Q: The target is a Ryr (ryanodine receptor) domain-containing protein from Hyphomonadaceae: MDDAKLTAIARTVHEAMRGWVKAHDGTATPAWANAPKWMKDSSRESVLFAINNPDAPHSAQHDQWMEQKKRDGWTFGKTKDADKKTHPMLIPYDELPEFEQRKDAIVKALALSLSKPL

The starting nanobody, numbered sequentially like the target, is: QVQLQESGGGLVQPGGSLRLSCAASGDSFDRLMMGWYRQAPGHQRELVAVKGRRSFAAYTESVKGRFTISRDNARKMVYLQMNSLKPEDTAVYYCNAVRMTSYWSDSPPEEYWGQGTQVTVSS

Structure prediction before any mutation:
Amino acid sequence: MDDAKLTAIARTVHEAMRGWVKAHDGTATPAWANAPKWMKDSSRESVLFAINNPDAPHSAQHDQWMEQKKRDGWTFGKTKDADKKTHPMLIPYDELPEFEQRKDAIVKALALSLSKPL
Amino acid sequence: QVQLQESGGGLVQPGGSLRLSCAASGDSFDRLMMGWYRQAPGHQRELVAVKGRRSFAAYTESVKGRFTISRDNARKMVYLQMNSLKPEDTAVYYCNAVRMTSYWSDSPPEEYWGQGTQVTVSS
């Protein structure tokens, strides 16, 4: 899959999740055009992970993200804090609200569907 | 929104036990990280325990092995079982809830507090 197609899928996933989060709790997320590089890269990596692991459980991306954060010295904390390296989502997948678990399932479904030839 | 109401505080002798209760009302209880904080006179409010919606729990060091947080999602209740109480545990205990935010969001997490319940450990 070429890089332009991967980016187009990642943008679509990002915008879908932005709308989903806003509809559920009113939380604002930057539009793709204004999103920082780390956010665009995270979306691209999530899409690529889903495409390369179609049979993996829905928890797989969260588990990998948690493993990477722990390797980088991050721990659980009630707030996101880059200086202290704490994050409230550094908990087991089954502890995440069902809203968050459904988000992961939707990301995978979009990535797999959009990666297929028309 | 979420409203929190604590109960179960009181006066107890050292070595005794108390069970605090927190009733939550409102929607989205399953999206909340629940917790207990305490504040002694002249001190900053400090975390005592947090409870996820399933098995996750974490405690401040000074209460490990003595306090147990538990949660009943069907009744929207959170409990703090406090055993082997010490005079140093004397404080106002606050129920706390934090709505879990998506890691896609820059907004501060929504946080809710009860009014507190007094626990006094005195001989």
């Amino acid at each position: 899959m070429d890089d332009a197609k991967l980016t187009a899928i990642a943008r679509t996933v990002h915008e879908a999740m932005r709308g989903w989060v806003k509809a559920h709790d009113g939380t604002a997320t930057p539009a793709w055009a204004n999103a920082p590089k780390w956010m665009k890269d995270s979306s691209r990596e999530s899409v690529l992970f889903a495409i390369n692991n179609p049979d993996a459980p829905h928890s797989a991306q969260h588990d990998q993200w948690m493993e990477q954060k722990k390797r980088d010295g991050w721990t659980f904390g009630k707030t996101k804090d880059a200086d202290k390296k704490t994050h409230p989502m550094l908990i087991p997948y089954d502890e995440l609200p069902e809203f968050e678990q459904r988000k992961d399932a939707i990301v995978k479904a979009l990535a797999l569907s959009l990666s297929k030839p028309l | 929104q979420v409203q929190l109401q604590e109960s179960g505080g009181g006066l107890v002798q050292p070595g005794g036990s108390l069970r605090l209760s927190c009733a939550a009302s409102g929607d989205s209880f399953d999206r909340l990280m629940m917790g207990w904080y305490r504040q002694a006179p002249g001190h900053q409010r400090e975390l005592v325990a947090v409870k996820g919606r399933r098995s996750f729990a974490a405690y401040t060091e000074s209460v490990k092995g003595r306090f147990t947080i538990s949660r009943d999602n069907a009744r929207k209740m959170v409990y703090l079982q406090m055993n082997s109480l010490k005079p140093e545990d004397t404080a106002v205990y606050y129920c706390n809830a934090v709505r879990m935010t998506s890691y896609w969001s820059d907004s501060p997490p929504e946080e809710y507090w009860g009014q507190g319940t007094q626990v006094t450990v005195s001989s």

How does it sit?

A: It has no reliable placement on the target. All structures and binding changes here are computed, not measured.

Q: What does D106G do in the binder's CDR3?

A: Predicted affinity is essentially unchanged. The pose is uncertain with aspartate or glycine, so there are no dependable contacts to compare. The starting design remains the incumbent.

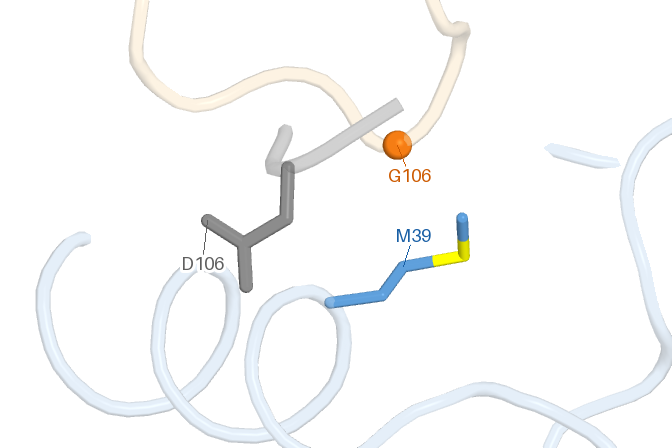
D106G near target M39, with the old binder overlaid on the new pose, the old side chain gray, the new one orange and target residues blue. Dashes in these pictures mark polar contacts in a single prediction; the description keeps to bonds found in a majority of the models.

Q: And Y103R, in the same loop?

A: This is a better predicted binder and becomes the incumbent. A defined pose appears, with the arginine lying against target W65 and M89 and forming a salt bridge with target D104. Tyrosine cannot supply that positive charge, which may be what anchors the loop.

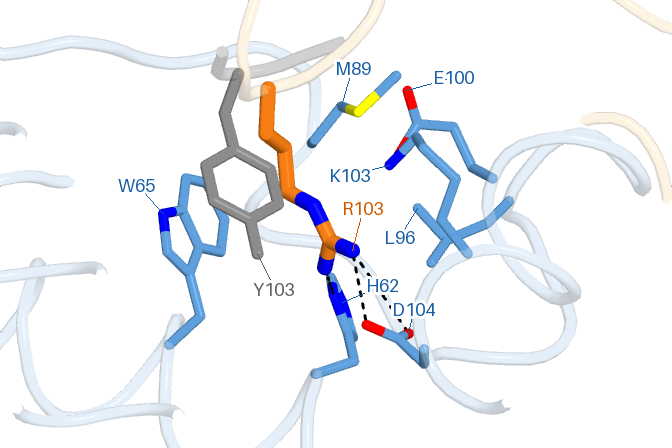
Y103R with target H62, W65, M89, E100 and D104.

Q: What about S28D in CDR1?

A: It is predicted to be tolerated, with no gain, and is not kept. Neither residue touches the target consistently, so the added charge has no evident partner. Elsewhere, binder M100 loses contact with target M89.

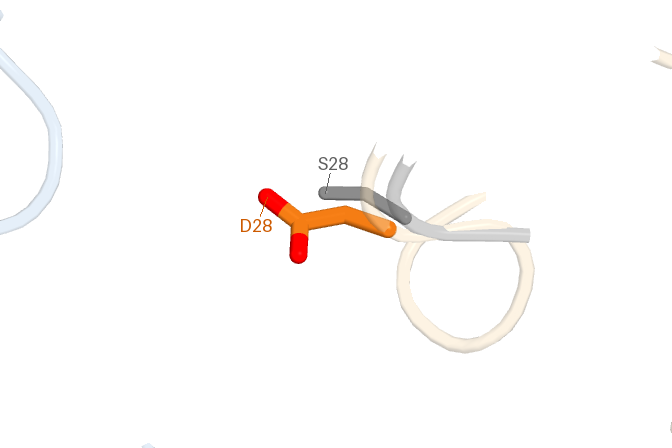
S28D, with no target residue close enough to draw.

Q: How does R31F+S102G, spanning CDR1 and CDR3, fare?

A: The pair is expected to reduce affinity and is dropped. The pose becomes uncertain. In the incumbent, R31 makes a salt bridge with target D25 and touches target F99, while S102 rests on target V21 and hydrogen-bonds to target E100 and, through its backbone, D25. Both swaps remove polar side chains, and either could be responsible.

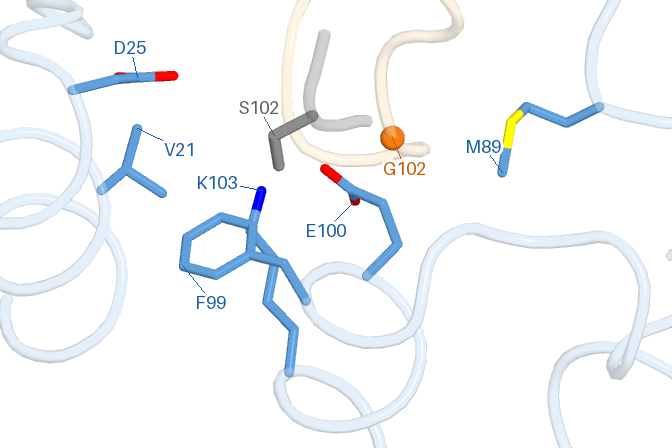
S102G, from R31F+S102G, with target V21, D25 and E100.

Q: And S102L alone?

A: This design is a far poorer predicted binder, again without a dependable pose, so serine stays. Leucine is bulkier and cannot replace the hydroxyl's hydrogen bond to target E100. It probably fits badly in these charged surroundings.

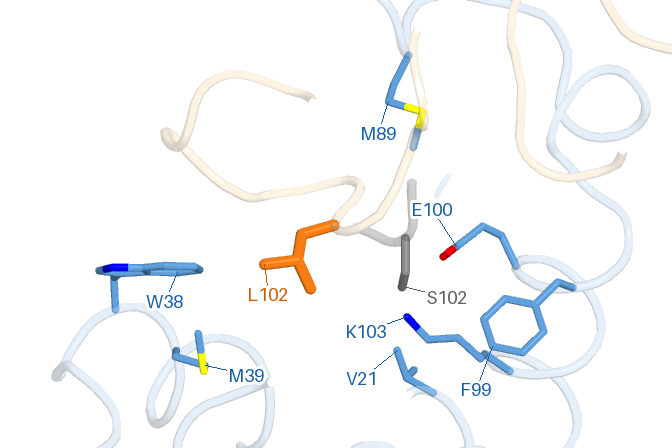
S102L with target V21, E100 and K103.

Q: What happens with T101N next door?

A: The modelled interface is about as good, and the incumbent stands. Threonine only grazes target D25, T27, M89 and E100, and asparagine only T27 and M89. Little seems to depend on either side chain.

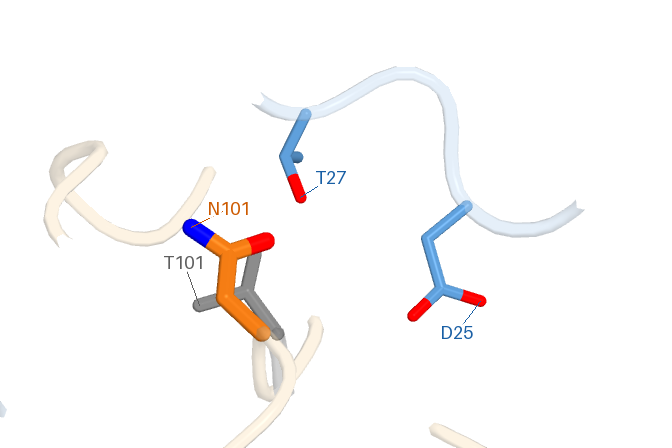
T101N with target D25 and T27.

Q: What about S105F, further along CDR3?

A: It underperforms in silico and is set aside. Serine hydrogen-bonds to target T27 and the backbone of A28, whereas phenylalanine lies against target H14, M17, T29 and M39. Neighbouring residues gain some packing, but binder D106 loses its backbone hydrogen bond to target A28, and binder S107 leaves target T27. The ring may displace the loop at a cost that the extra packing does not repay.

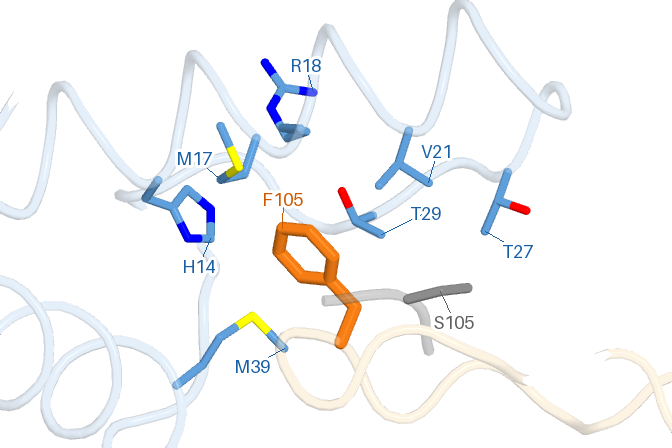
S105F with target H14, M17, T27, T29 and M39.

Q: And M100L, also in CDR3?

A: The swap is expected to enhance affinity and joins Y103R in the incumbent. Leucine keeps methionine's contacts with target P88 and M89 and adds P97. A branched, less flexible side chain plausibly fits this nonpolar patch more snugly.

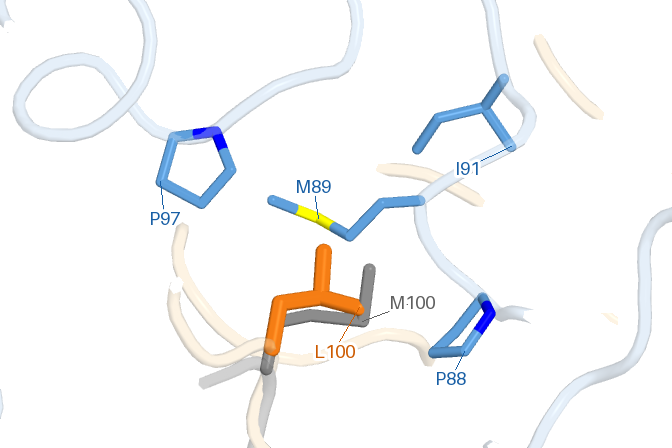
M100L with target P88, M89 and P97.

Q: What does S102D do?

A: The modelled interface improves greatly, and the swap is carried forward. The local contacts don't explain why: serine touches target V21 and hydrogen-bonds to D25, E100 and K103, while aspartate only brushes target T27, K80, H87, M89 and E100.

The loop appears to resettle. The backbones of binder T101 and R103 gain hydrogen bonds to target K103 and W65 respectively, while binder W104 loses target M17 and T29. In CDR2, R53 gains contact with target P97 and V50 loses target F76.

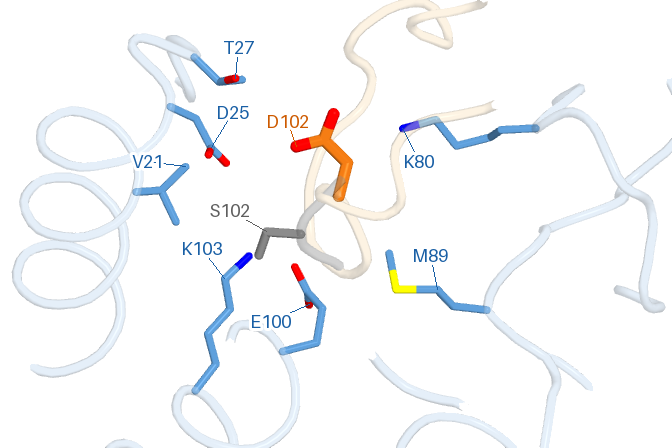
S102D with target V21, D25, K80, E100 and K103.

Q: How about R53K+P109F, in CDR2 and CDR3?

A: Together they outperform the incumbent in silico and are both kept. Lysine retains arginine's contact and backbone hydrogen bond with target E95, and its hydrogen bond to the L96 backbone, but no longer lies against L96 and P97. Proline touches target T79, whereas phenylalanine spreads over target K80, H87, P88 and M89.

Binder D30 also gains a hydrogen bond to the target E98 backbone, and the backbone bonds of binder T101 and R103 give way to one between R103 and target H87. The ring's wider contact is a plausible benefit, but neither swap appears alone, so credit cannot be assigned.

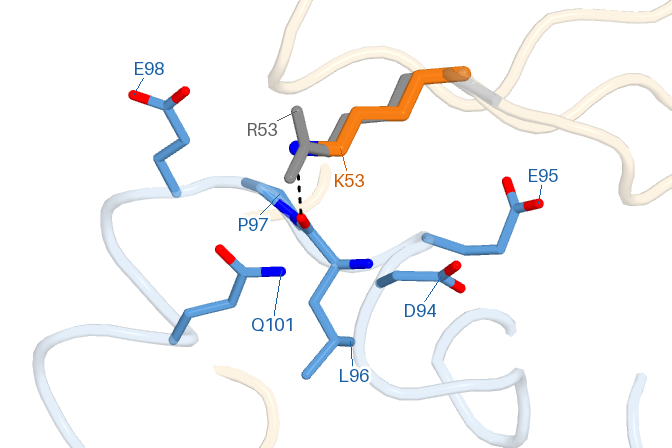
R53K, from R53K+P109F, with target E95, L96, P97 and E98.

Q: What comes of D102L?

A: It is predicted to be severely damaging, so aspartate stays. In the current incumbent, D102 touches target V21 and forms a salt bridge with target K103, despite lying near the like charge of target E100. Leucine touches target V21, T29 and K103 but cannot pair charges, and binder R103 loses its packing and hydrogen bonds with target E100. As with S102L, the result suggests that this position needs a compact polar residue.

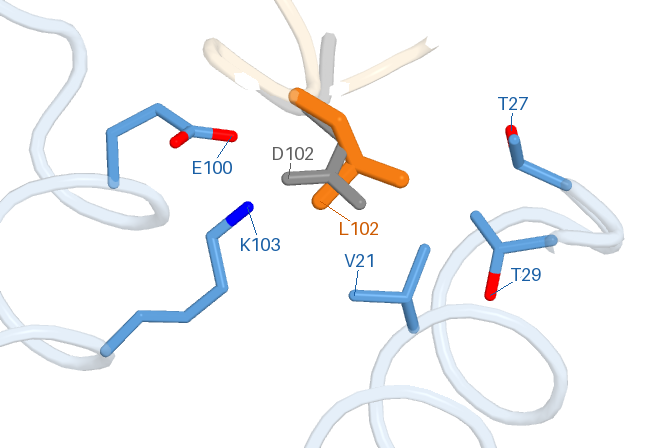
D102L with target V21, T29, E100 and K103.

Q: And E111T, late in CDR3?

A: Predicted binding holds level, and the incumbent is retained. Glutamate hydrogen-bonds to target T79, while the shorter threonine makes no lasting contact. That bond appears to contribute little.

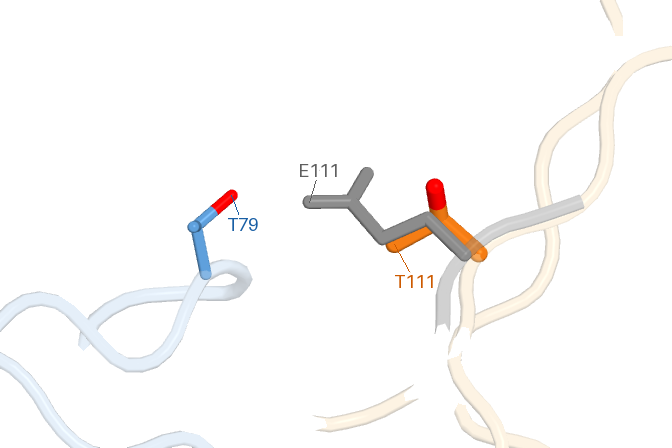
E111T with target T79.

Q: What about K53E in CDR2?

A: This is a poorer predicted binder and is not kept. Lysine engages target E95 and the L96 backbone, but glutamate has no consistent contact. Binder R31, R54 and S55 find new hydrogen bonds, while D30 loses its bond to target E98, R54 its backbone bond to target E95, and M33 its contact with target I91. Repulsion from target D94, E95 and E98 is a likely cause, since both arginine and lysine sit there comfortably.

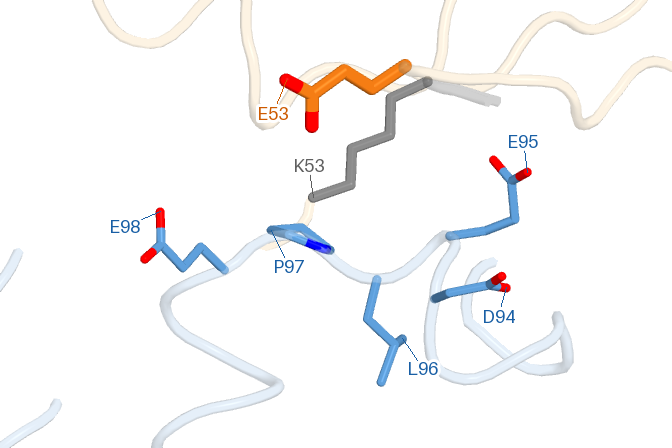
K53E with target D94, E95, L96 and E98.

Q: How does F109Y compare, back in CDR3?

A: It performs about equally in silico, and phenylalanine stays. Both rings cover target K80, H87, P88 and M89, and the hydroxyl adds no evident bond. Binder R31 loses contact with target P97, and D106 with target M39, at no clear cost.

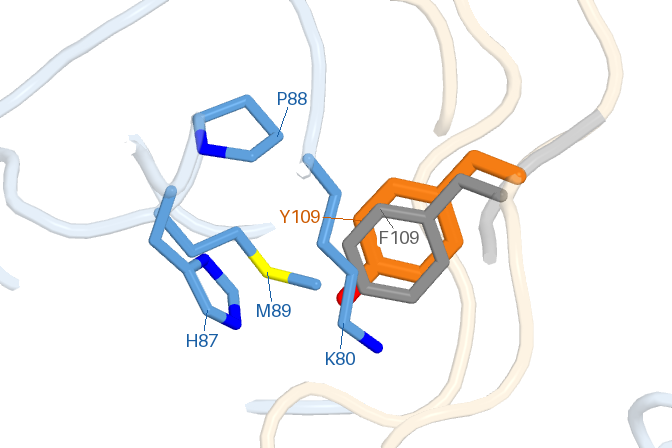
F109Y with target K80, H87, P88 and M89.

Q: And S105G?

A: The swap is predicted to be neutral and is not adopted. Residue 105 now hydrogen-bonds to target K80 through its backbone, which glycine does just as well. Binder D102 gains a hydrogen bond to target T29, and D106 a contact with target P30, without evident benefit.

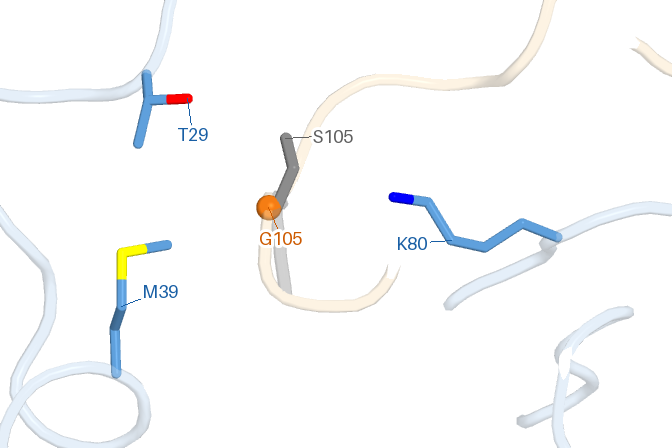
S105G with target T29, M39 and K80.

Q: Which design is best overall?

A: The one carrying R53K+M100L+S102D+Y103R+P109F, a far better predicted binder than the start, with a confidently modelled interface. Its sequence is: QVQLQESGGGLVQPGGSLRLSCAASGDSFDRLMMGWYRQAPGHQRELVAVKGKRSFAAYTESVKGRFTISRDNARKMVYLQMNSLKPEDTAVYYCNAVRLTDRWSDSPFEEYWGQGTQVTVSS

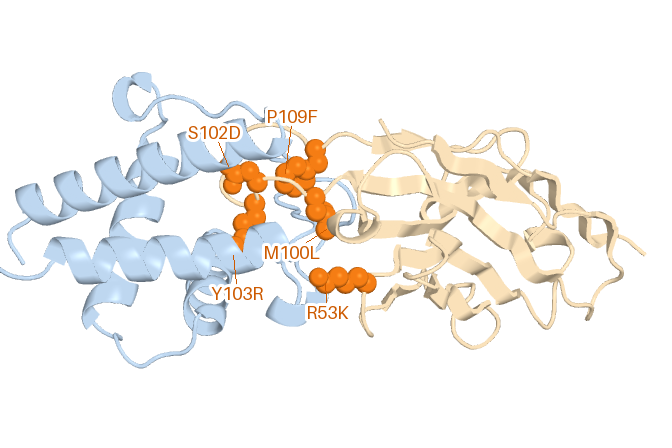
The final complex, with the target pale blue, the binder pale orange and side chains that differ from the start as orange spheres.

Q: What does this target want from a binder?

A: The predictions favor a CDR3 that combines charge pairing with nonpolar packing. They favor arginine at binder 103, against target W65 and M89 and paired with target E100 and D104, and aspartate at binder 102, beside target K103. Leucine at binder 100 suits target P88, M89 and P97, and either phenylalanine or tyrosine at 109 covers the patch around target H87. In CDR2, a positive residue at 53 suits the acidic stretch around target E95.

Other modelled contacts are not tested individually. Binder W104 lies against target M17, W65 and V107, binder R31 pairs with target D25, binder F56 covers target F76 and I91, and framework Y37 and L47 meet target K78.

Binder positions 28, 101 and 111 tolerate the swaps tried, and 105 accepts glycine. The predictions disfavor leucine at 102, a bulky ring at 105, a negative charge at 53, and removing the polar side chains at 31 and 102 together.